The target was a Fido domain-containing protein from Acidimicrobiia. Its site combined a helical surface, carrying small residues and an arginine, with a neighbouring loop rich in aromatic side chains. The binder was a 119-residue nanobody. All structures and outcomes here were computed rather than measured, so real binding may differ.

Target sequence: MPTREVIYLELDDVLAIACEVLQLETDEILRVTDLGLADSAVARPRAGFGDEEFYPTIEAKAASLLFGLARNHAFIDGNKRIAVLATLQYLNSNGLDLDLAPVADAFRTVIRVASGDLPLEELTAWIRGRLRTLGSS

Starting nanobody: DVQLVESGGGLVQAGGSLRLSCAASGFTDWDDASYWGRQAPGKGREWVSGITEDDGFKAYAKSVKGRFTISRDNAKNTLYLQMNNLKPEDTALYYCARQFEYGDDELYWGQGTQVTVSS

Here is the predicted structure of the unmutated complex.
């Protein structure tokens, strides 16, 4: 029962999301994606040194994943949508859900992340306020 | 060629302060994080502090938390470590390092600057 330790996405998880978003086959996505940038964004939630983490809380880890994927342009298209879907998958794997209602506010928030108008600390707070327990609480 | 040059080390009495600098030159790639490490004589290298480059998140080893502050000046491409309330156990060769991508072990290290804290 892995509910007490953080479960992280791997690069392959994000590539599968990208395949769905872009309607591309695996070999196509591998050819057109900056894999170094995608891998960096996927690794960011556990970044740190020794026993110290830059992003020690689940909401900070989720924010760092969204922030990296939405901003670093690893994919030829759909970076914001891939970032949101990856973040939802990350949170769902950890027994959590993210309340995106109202959708217009979530959309605007992600646009601000992508354009550099929303600092990571503010994104973390936004996620914190919208976290739910997945399923029955 | 990428070069990292640490400076600001020296001899200081316990309780004193020093500010270390790490100037980067020839740097053409965006990096994800920067770090300070140190190595005391006869000991292995240990991490001291780190900072994320794009949003400035900071982390500190427990032994220096509250006494040391990491910062950077992007206009000067320079990383800093403000060290206050120095103790003899802080005596070490201090190195800066740059991490190109999160998750990679590809760190580029400087040559170090000596800090010696006398009791």
């Amino acid at each position: 029962m892995p509910t007490r330790e953080v479960i992280y996405l791997e690069l392959d998880d994000v590539l599968a999301i990208a395949c769905e978003v872009l309607q591309l086959e695996t070999d196509e996505i591998l050819r057109v994606t900056d894999l170094g940038l995608a891998d960096s964004a996927v690794a960011r939630p556990r970044a740190g040194f020794g026993d110290e983490e830059f992003y020690p809380t689940i909401e900070a880890k989720a924010a760092s994943l969204l922030f990296g994927l939405a901003r670093n342009h690893a994919f030829i298209d759909g970076n914001k949508r891939i970032a949101v879907l990856a973040t939802l998958q990350y949170l769902n794997s950890n027994g959590l859900d993210l309340d995106l209602a109202p959708v217009a506010d979530a959309f605007r928030t992600v646009i601000r992340v992508a354009s550099g108008d929303l600092p990571l600390e503010e994104l973390t707070a936004w996620i914190r306020g919208r976290l739910r327990t997945l399923g029955s609480s | 060629d990428v070069q990292l040059v640490e400076s600001g080390g020296g001899l200081v009495q316990a309780g004193g302060s020093l500010r270390l600098s790490c100037a980067a030159s020839g740097f053409t790639d965006w990096d994800d994080a920067s770090y300070w490490g140190r190595q005391a004589p006869g000991k292995g290298r240990e991490w001291v502090s780190g900072i994320t480059e794009d949003d400035g998140f900071k982390a500190y080893a427990k032994s220096v938390k509250g006494r040391f502050t990491i910062s950077r000046d992007n206009a000067k491409n320079t990383l800093y470590l403000q060290m206050n309330n120095l103790k003899p156990e802080d005596t070490a060769l201090y190195y800066c390092a740059r991490q190109f991508e999160y998750g990679d072990d590809e760190l580029y290290w400087g040559q170090g600057t000596q800090v010696t804290v006398s009791s």

Numbering runs sequentially along each chain, without an antibody scheme. At the start, binder A33, Y35, W47, T52 and A59 gathered around F49 and F54 of the target loop, while binder F57 lay against target Y55, L120 and E121. On the helix, binder D32 hydrogen-bonded to target S40, and binder D54 formed a salt bridge with target R44. In CDR3, E101 touched target G36, and Y102 covered target S40, A43, R44 and A47.

The way I see it, E101N in CDR3 was a predicted gain for binding. The glutamate had only rested against target G36, whereas the asparagine hydrogen-bonded to that residue's backbone and also met S40. A neutral side chain may be more comfortable than an acid so close to target D39. This became the working design.

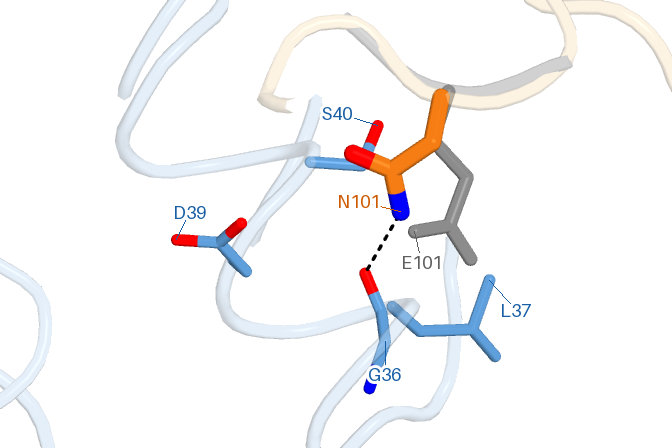
E101N beside target G36, L37, D39 and S40, with the old side chain in gray, the new one in orange and the target residues in blue. These views use one predicted model apiece and draw its polar contacts as dashes; the description keeps to bonds found in a majority of the models.

Honestly, the G50Y mutant in CDR2 looked like a big step backward in the prediction. The glycine had just grazed target F49 and F54, and with tyrosine the nanobody could not be placed reliably. My guess is that the missing side chain left room for those target rings. I have no new contacts to check that against, but G50 stayed.

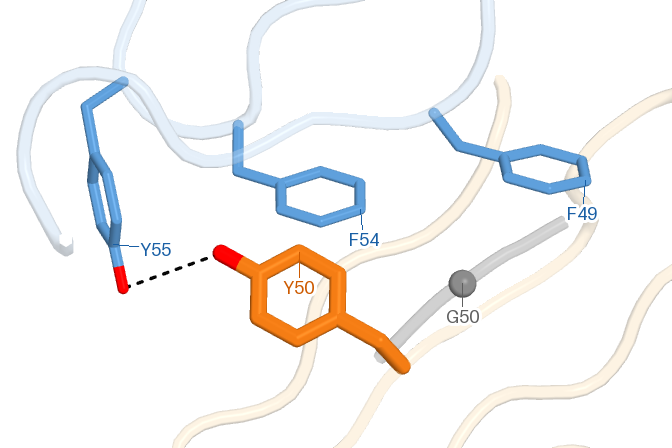
G50Y with target F49, F54 and Y55.

Binding was modelled for A33D in CDR1 with D54Y in CDR2, a pair that hurt it badly. Binder A33 had touched target F54, and binder D54 had paired with target R44. Again no trustworthy pose emerged. Putting a charge beside an aromatic ring and removing a salt bridge are both plausible costs, though this design could not separate them.

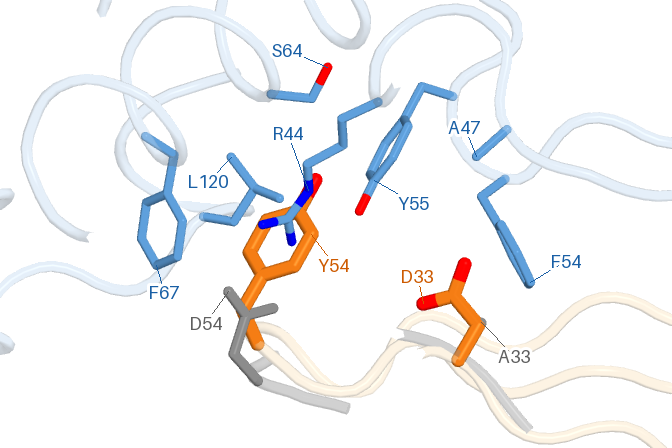
D54Y and A33D laid onto the earlier design's pose, near target R44, F54, Y55 and F67.

The computed outcome for T52N plus A59R in CDR2, compared with the working design, was a large loss. N52 kept the threonine's contact with target F54 and added a hydrogen bond to Y55. R59 bonded to the backbone of target E53 and F54, but gave up the alanine's contact with F49. Other contacts appeared elsewhere, while binder A33 came off target F54. I suspect the new polar bonds were poor compensation for disturbing a close hydrophobic fit.

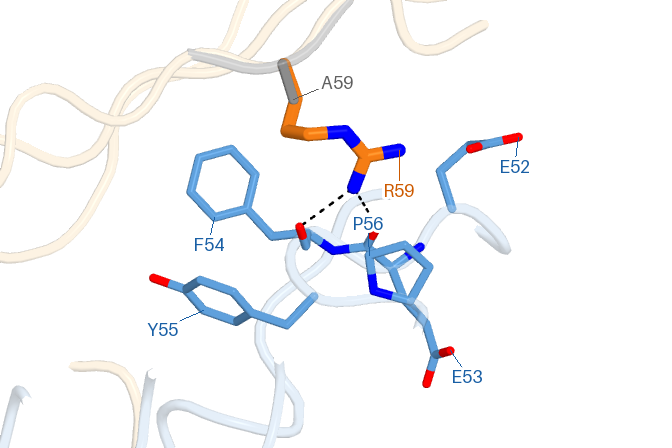
A59R near target E53, F54 and P56, with the old binder laid onto the new pose.

It seemed that A33I, D54S and A59G, placed together in the working design, were unfavorable to predicted binding. I33 still met target F54, but G59 had little of the alanine's hold on target F49 and F54. S54 reduced the salt bridge with target R44 to a hydrogen bond, although binder D31 now paired with that arginine. Binder D32 and N101 also lost their hydrogen bonds to the helix, so several small costs may have added up.

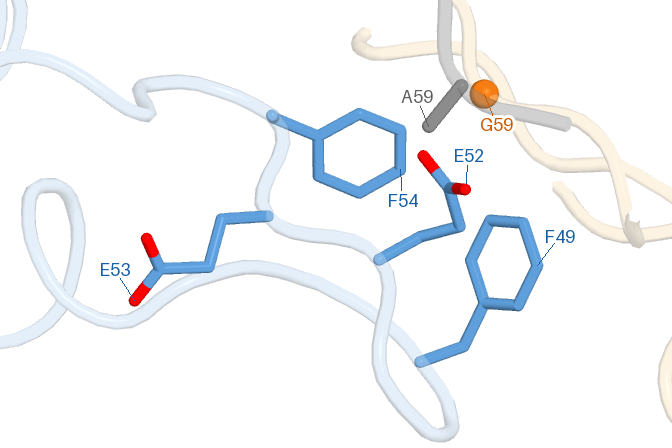
A59G with target F49, E52, E53 and F54.

My comment on G50Y, I51V and F57M, all in CDR2: they seemed to hurt modelled binding severely. Y50 pressed against target F54, V51 lost the isoleucine's faint touch there, and M57 kept target F54 and Y55 without reaching L120 or E121. The nanobody shifted, pulling its A59 off target F49 and F54. That fits the idea of tyrosine crowding position 50, though the other swaps may have contributed.

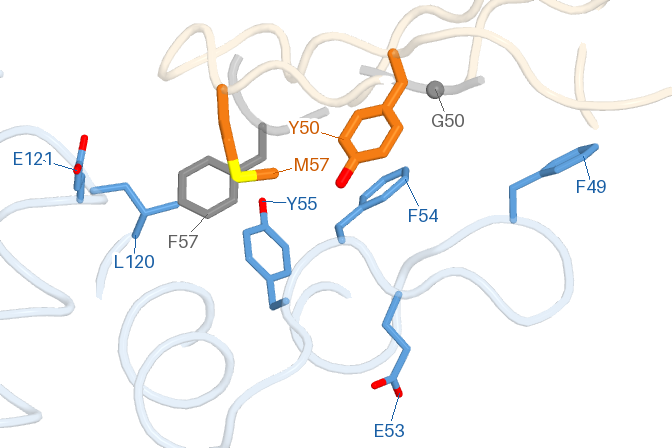
F57M and G50Y with target F49, F54, Y55, L120 and E121.

As I read it, D31Q in CDR1 with T52V and F57A in CDR2 was a large gain for predicted binding. Position 31 had no stable contact before or after. V52 sat on target F54 as the threonine had, with a methyl replacing the hydroxyl, which should suit a phenyl ring. A57 kept only target Y55, letting go of F54, L120 and E121, while binder D55 gained packing against target Y55 and F67. Perhaps removing the ring let that aspartate settle in, but no single swap can take the credit. All three were carried forward.

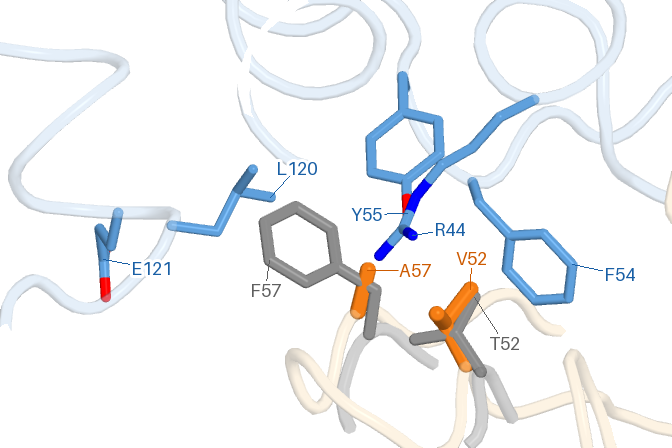
F57A and T52V with target R44, F54, Y55, L120 and E121.

Frankly, the D55N and Y102D mutant looked like a major setback in the model. Binder D55 had been salt-bridged to target R44, hydrogen-bonded to Y55 and nestled against F67 and L120. Binder Y102 had spread its ring along the helix. No dependable pose was found for the mutant, which took a charge away from the arginine and replaced a broad packing surface with a small acid. Either could have been costly.

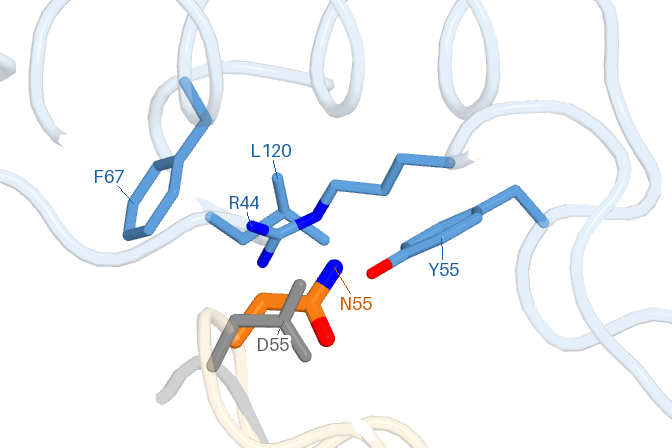
D55N laid onto the earlier design's pose, with target R44, Y55, F67 and L120.

Binding was computed for A57I, which neither helped nor hurt it. Isoleucine kept target Y55 and regained F54, L120 and E121, while binder D55 lost its packing on target Y55. Those changes may have cancelled out, a reminder that touching more of the target need not improve a design. The alanine stayed.

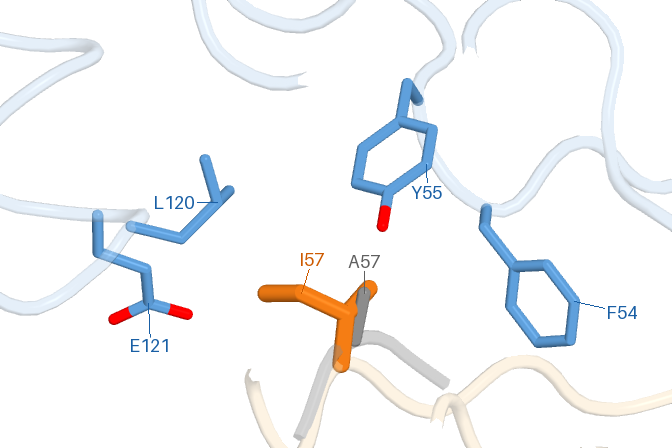
A57I with target F54, Y55, L120 and E121.

Against the working design, the predicted outcome for D29F, N101F and Y102S was a wash. Position 29 in CDR1 had no lasting contact either way. S102 merely brushed target D39 and A43, but F101 gave up the asparagine's bond to G36 and took over target S40, A43, R44 and A47, exactly the patch the tyrosine had covered. I infer that this surface wanted a ring and could accept one from either position. The swaps were not kept.

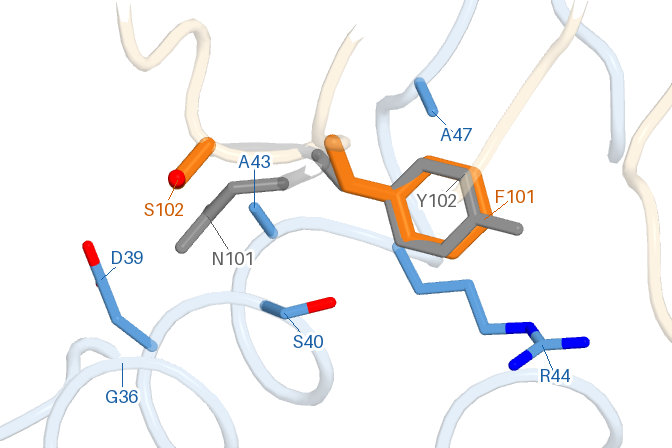
N101F and Y102S with target G36, D39, S40, A43, R44 and A47.

It appeared that K58T in CDR2 and Y102F in CDR3 were favorable to modelled binding. Position 58 only skimmed target F54, as lysine or threonine. F102 covered the same helical patch as the tyrosine, though its backbone hydrogen bond to target S40 was absent. The hydroxyl looked dispensable, but the contacts do not explain the gain or say which swap produced it. Both joined the working design.

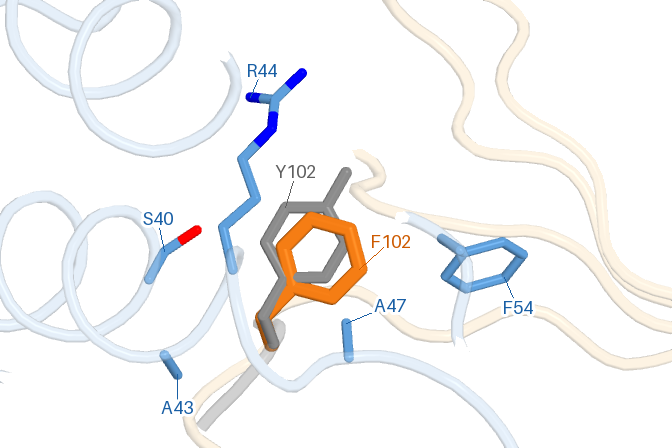
Y102F with target S40, A43, R44, A47 and F54.

My note on V52Y, N101Y and F102W: they seemed to do predicted binding a lot of harm. Y52 reached beyond the valine's partner, target F54, to R44, A47 and Y55. Y101 kept target S40 but lost the bond to G36, and W102 left the phenylalanine's patch for target G36. Three enlarged side chains may have been competing for too little room.

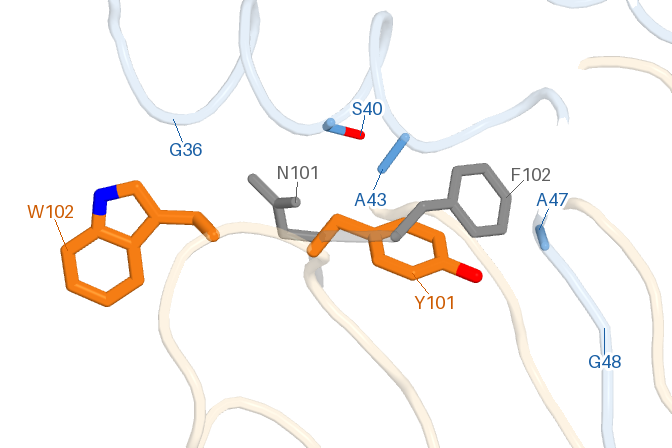
F102W and N101Y near target G36, S40, A43 and A47, with the old binder laid onto the new pose.

To my eye, D55E, A57W and A59K in CDR2 were a heavy loss for computed binding. E55 preserved the aspartate's bonds to target R44 and Y55 but no longer packed against the tyrosine. W57 met target F54 instead of Y55, and K59 traded target F49 for E53. As with A59R, a long basic residue at 59 came with the loss of that F49 contact, which makes it a suspect, although neither swap was tested alone.

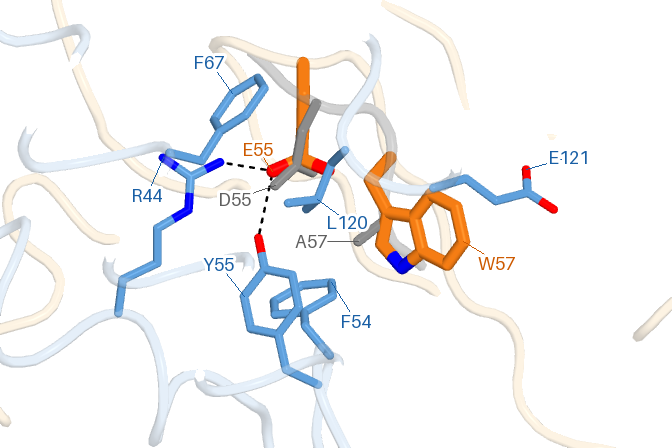
D55E and A57W with target R44, F54, Y55, F67 and L120.

Honestly, the F102S and G103N mutant in CDR3 looked like a long step backward in the model. The phenylalanine had covered the helix and the glycine had lightly touched it, but neither replacement held any steady contact. Binder D32 also lost target S40, and binder N101 lost both G36 and S40. This time position 101 had no ring to stand in, which may be why serine fared so differently. Losing the glycine's flexibility could have mattered too.

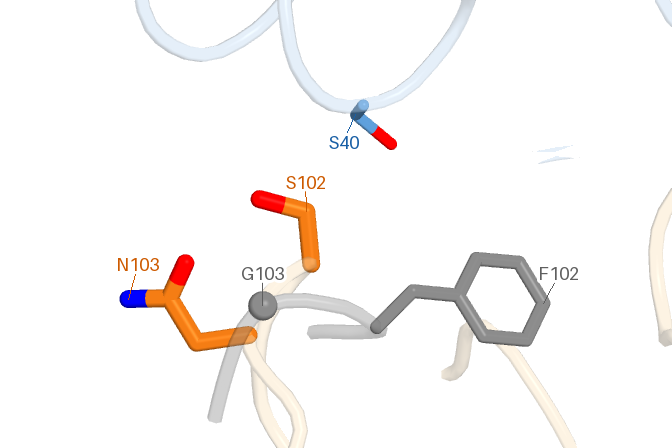
F102S and G103N near target S40, with the old binder laid onto the new pose.

Binding was predicted for A33D, V52I and D54E, which together hurt it greatly. D33 left target F54 and scarcely reached R44, while I52 kept F54 and extended to R44. Binder E54 retained its salt bridge to that arginine, but binder D55 lost its own, and the hydrogen bonds from binder D32 and N101 disappeared. Keeping an acid at 54 was not enough, perhaps because the longer side chains upset the geometry or the aspartate suited the aromatic pocket poorly.

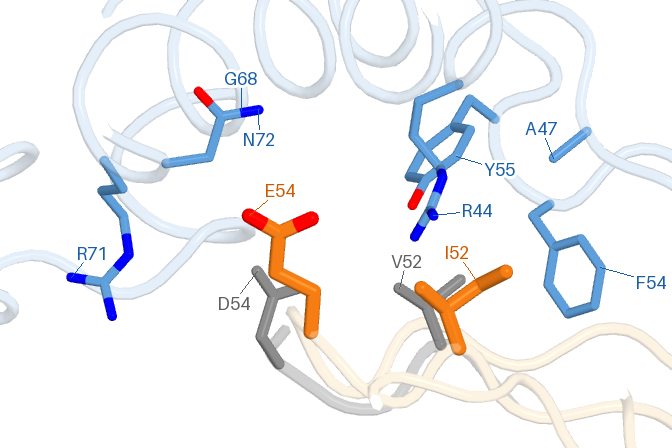
D54E and V52I with target R44, A47, F54, Y55 and R71.

Relative to the working design, the modelled outcome for V52F plus D55K was a steep loss. F52 moved off target F54 onto S40, R44 and A47. K55 touched target F54 and kept none of the aspartate's interactions, and the nanobody adopted a different pose. A positive charge would probably be repelled by target R44, and a ring at 52 again looked too bulky.

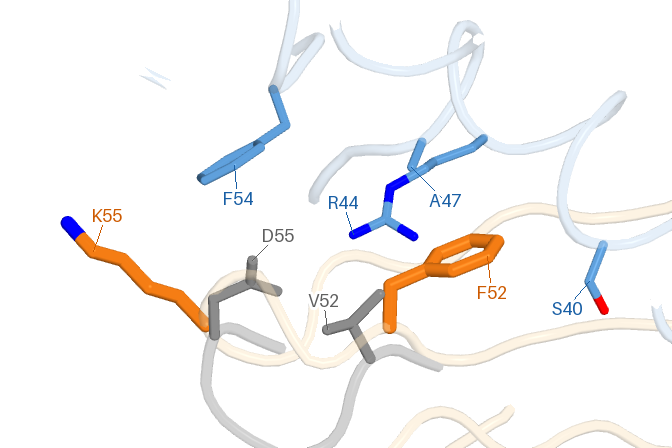
D55K and V52F near target S40, R44, A47 and F54, with the old binder laid onto the new pose.

It seemed that T58L and N101H, placed in the working design, were inconsequential for predicted binding. Position 58 remained at the fringe, now grazing target E53 as well as F54. H101 rested on target G36 and S40 without the asparagine's hydrogen bond, while the backbone of binder F102 gained one to S40. This suggests that the earlier benefit at 101 owed something to removing the acid. Neither swap was kept.

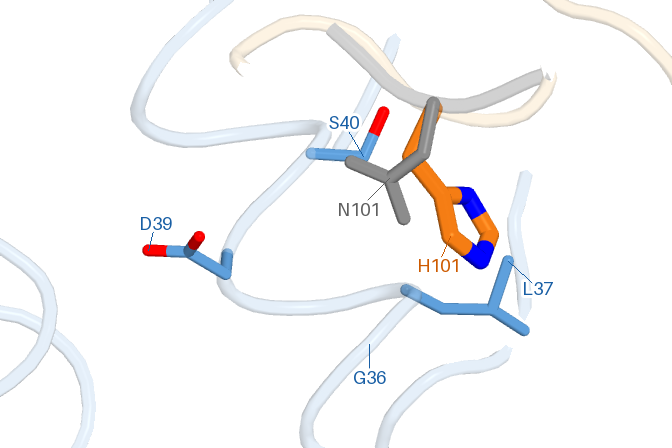
N101H with target G36, L37, D39 and S40.

The best design overall carried D31Q, T52V, F57A, K58T, E101N and Y102F. It was predicted to bind far better than the starting nanobody, with a confidently modelled interface.

Final nanobody: DVQLVESGGGLVQAGGSLRLSCAASGFTDWQDASYWGRQAPGKGREWVSGIVEDDGATAYAKSVKGRFTISRDNAKNTLYLQMNNLKPEDTALYYCARQFNFGDDELYWGQGTQVTVSS

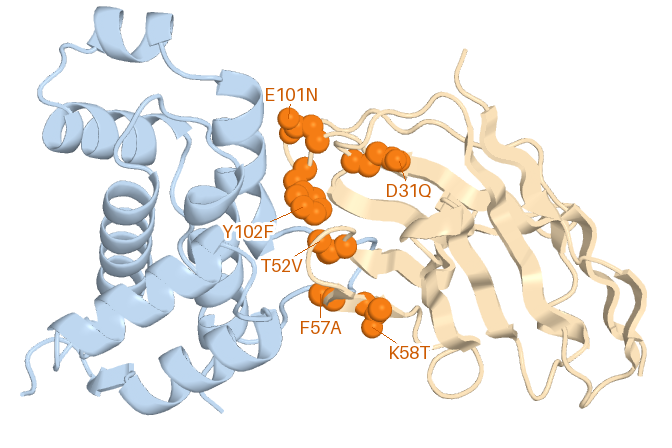
The whole final complex, with the target in pale blue, the binder in pale orange and the side chains that differ from the start as orange spheres.

For this target, the predictions favored a compact, nonpolar cradle around the loop's F49 and F54, built from binder A33, G50, V52 and A59 beside the rings of Y35 and W47. They also favored aspartates at binder 54 and 55 facing target R44, with D55 bonding to target Y55 as well. Along the helix they favored one aromatic ring over target S40, A43, R44 and A47, supplied in the best design by F102, with a neutral residue such as asparagine at 101. Binder D32 added a hydrogen bond to target S40, and framework K65 a salt bridge to target E52. Position 57 accepted alanine or isoleucine, and 58 looked tolerant.

The clearest thing to avoid was tyrosine at binder 50. On the less direct evidence of combined swaps, the predictions also disfavored an acid at 33, aromatic rings at 52, long basic side chains at 59, removing the negative charge at 54 or 55, and leaving the helix without its CDR3 ring.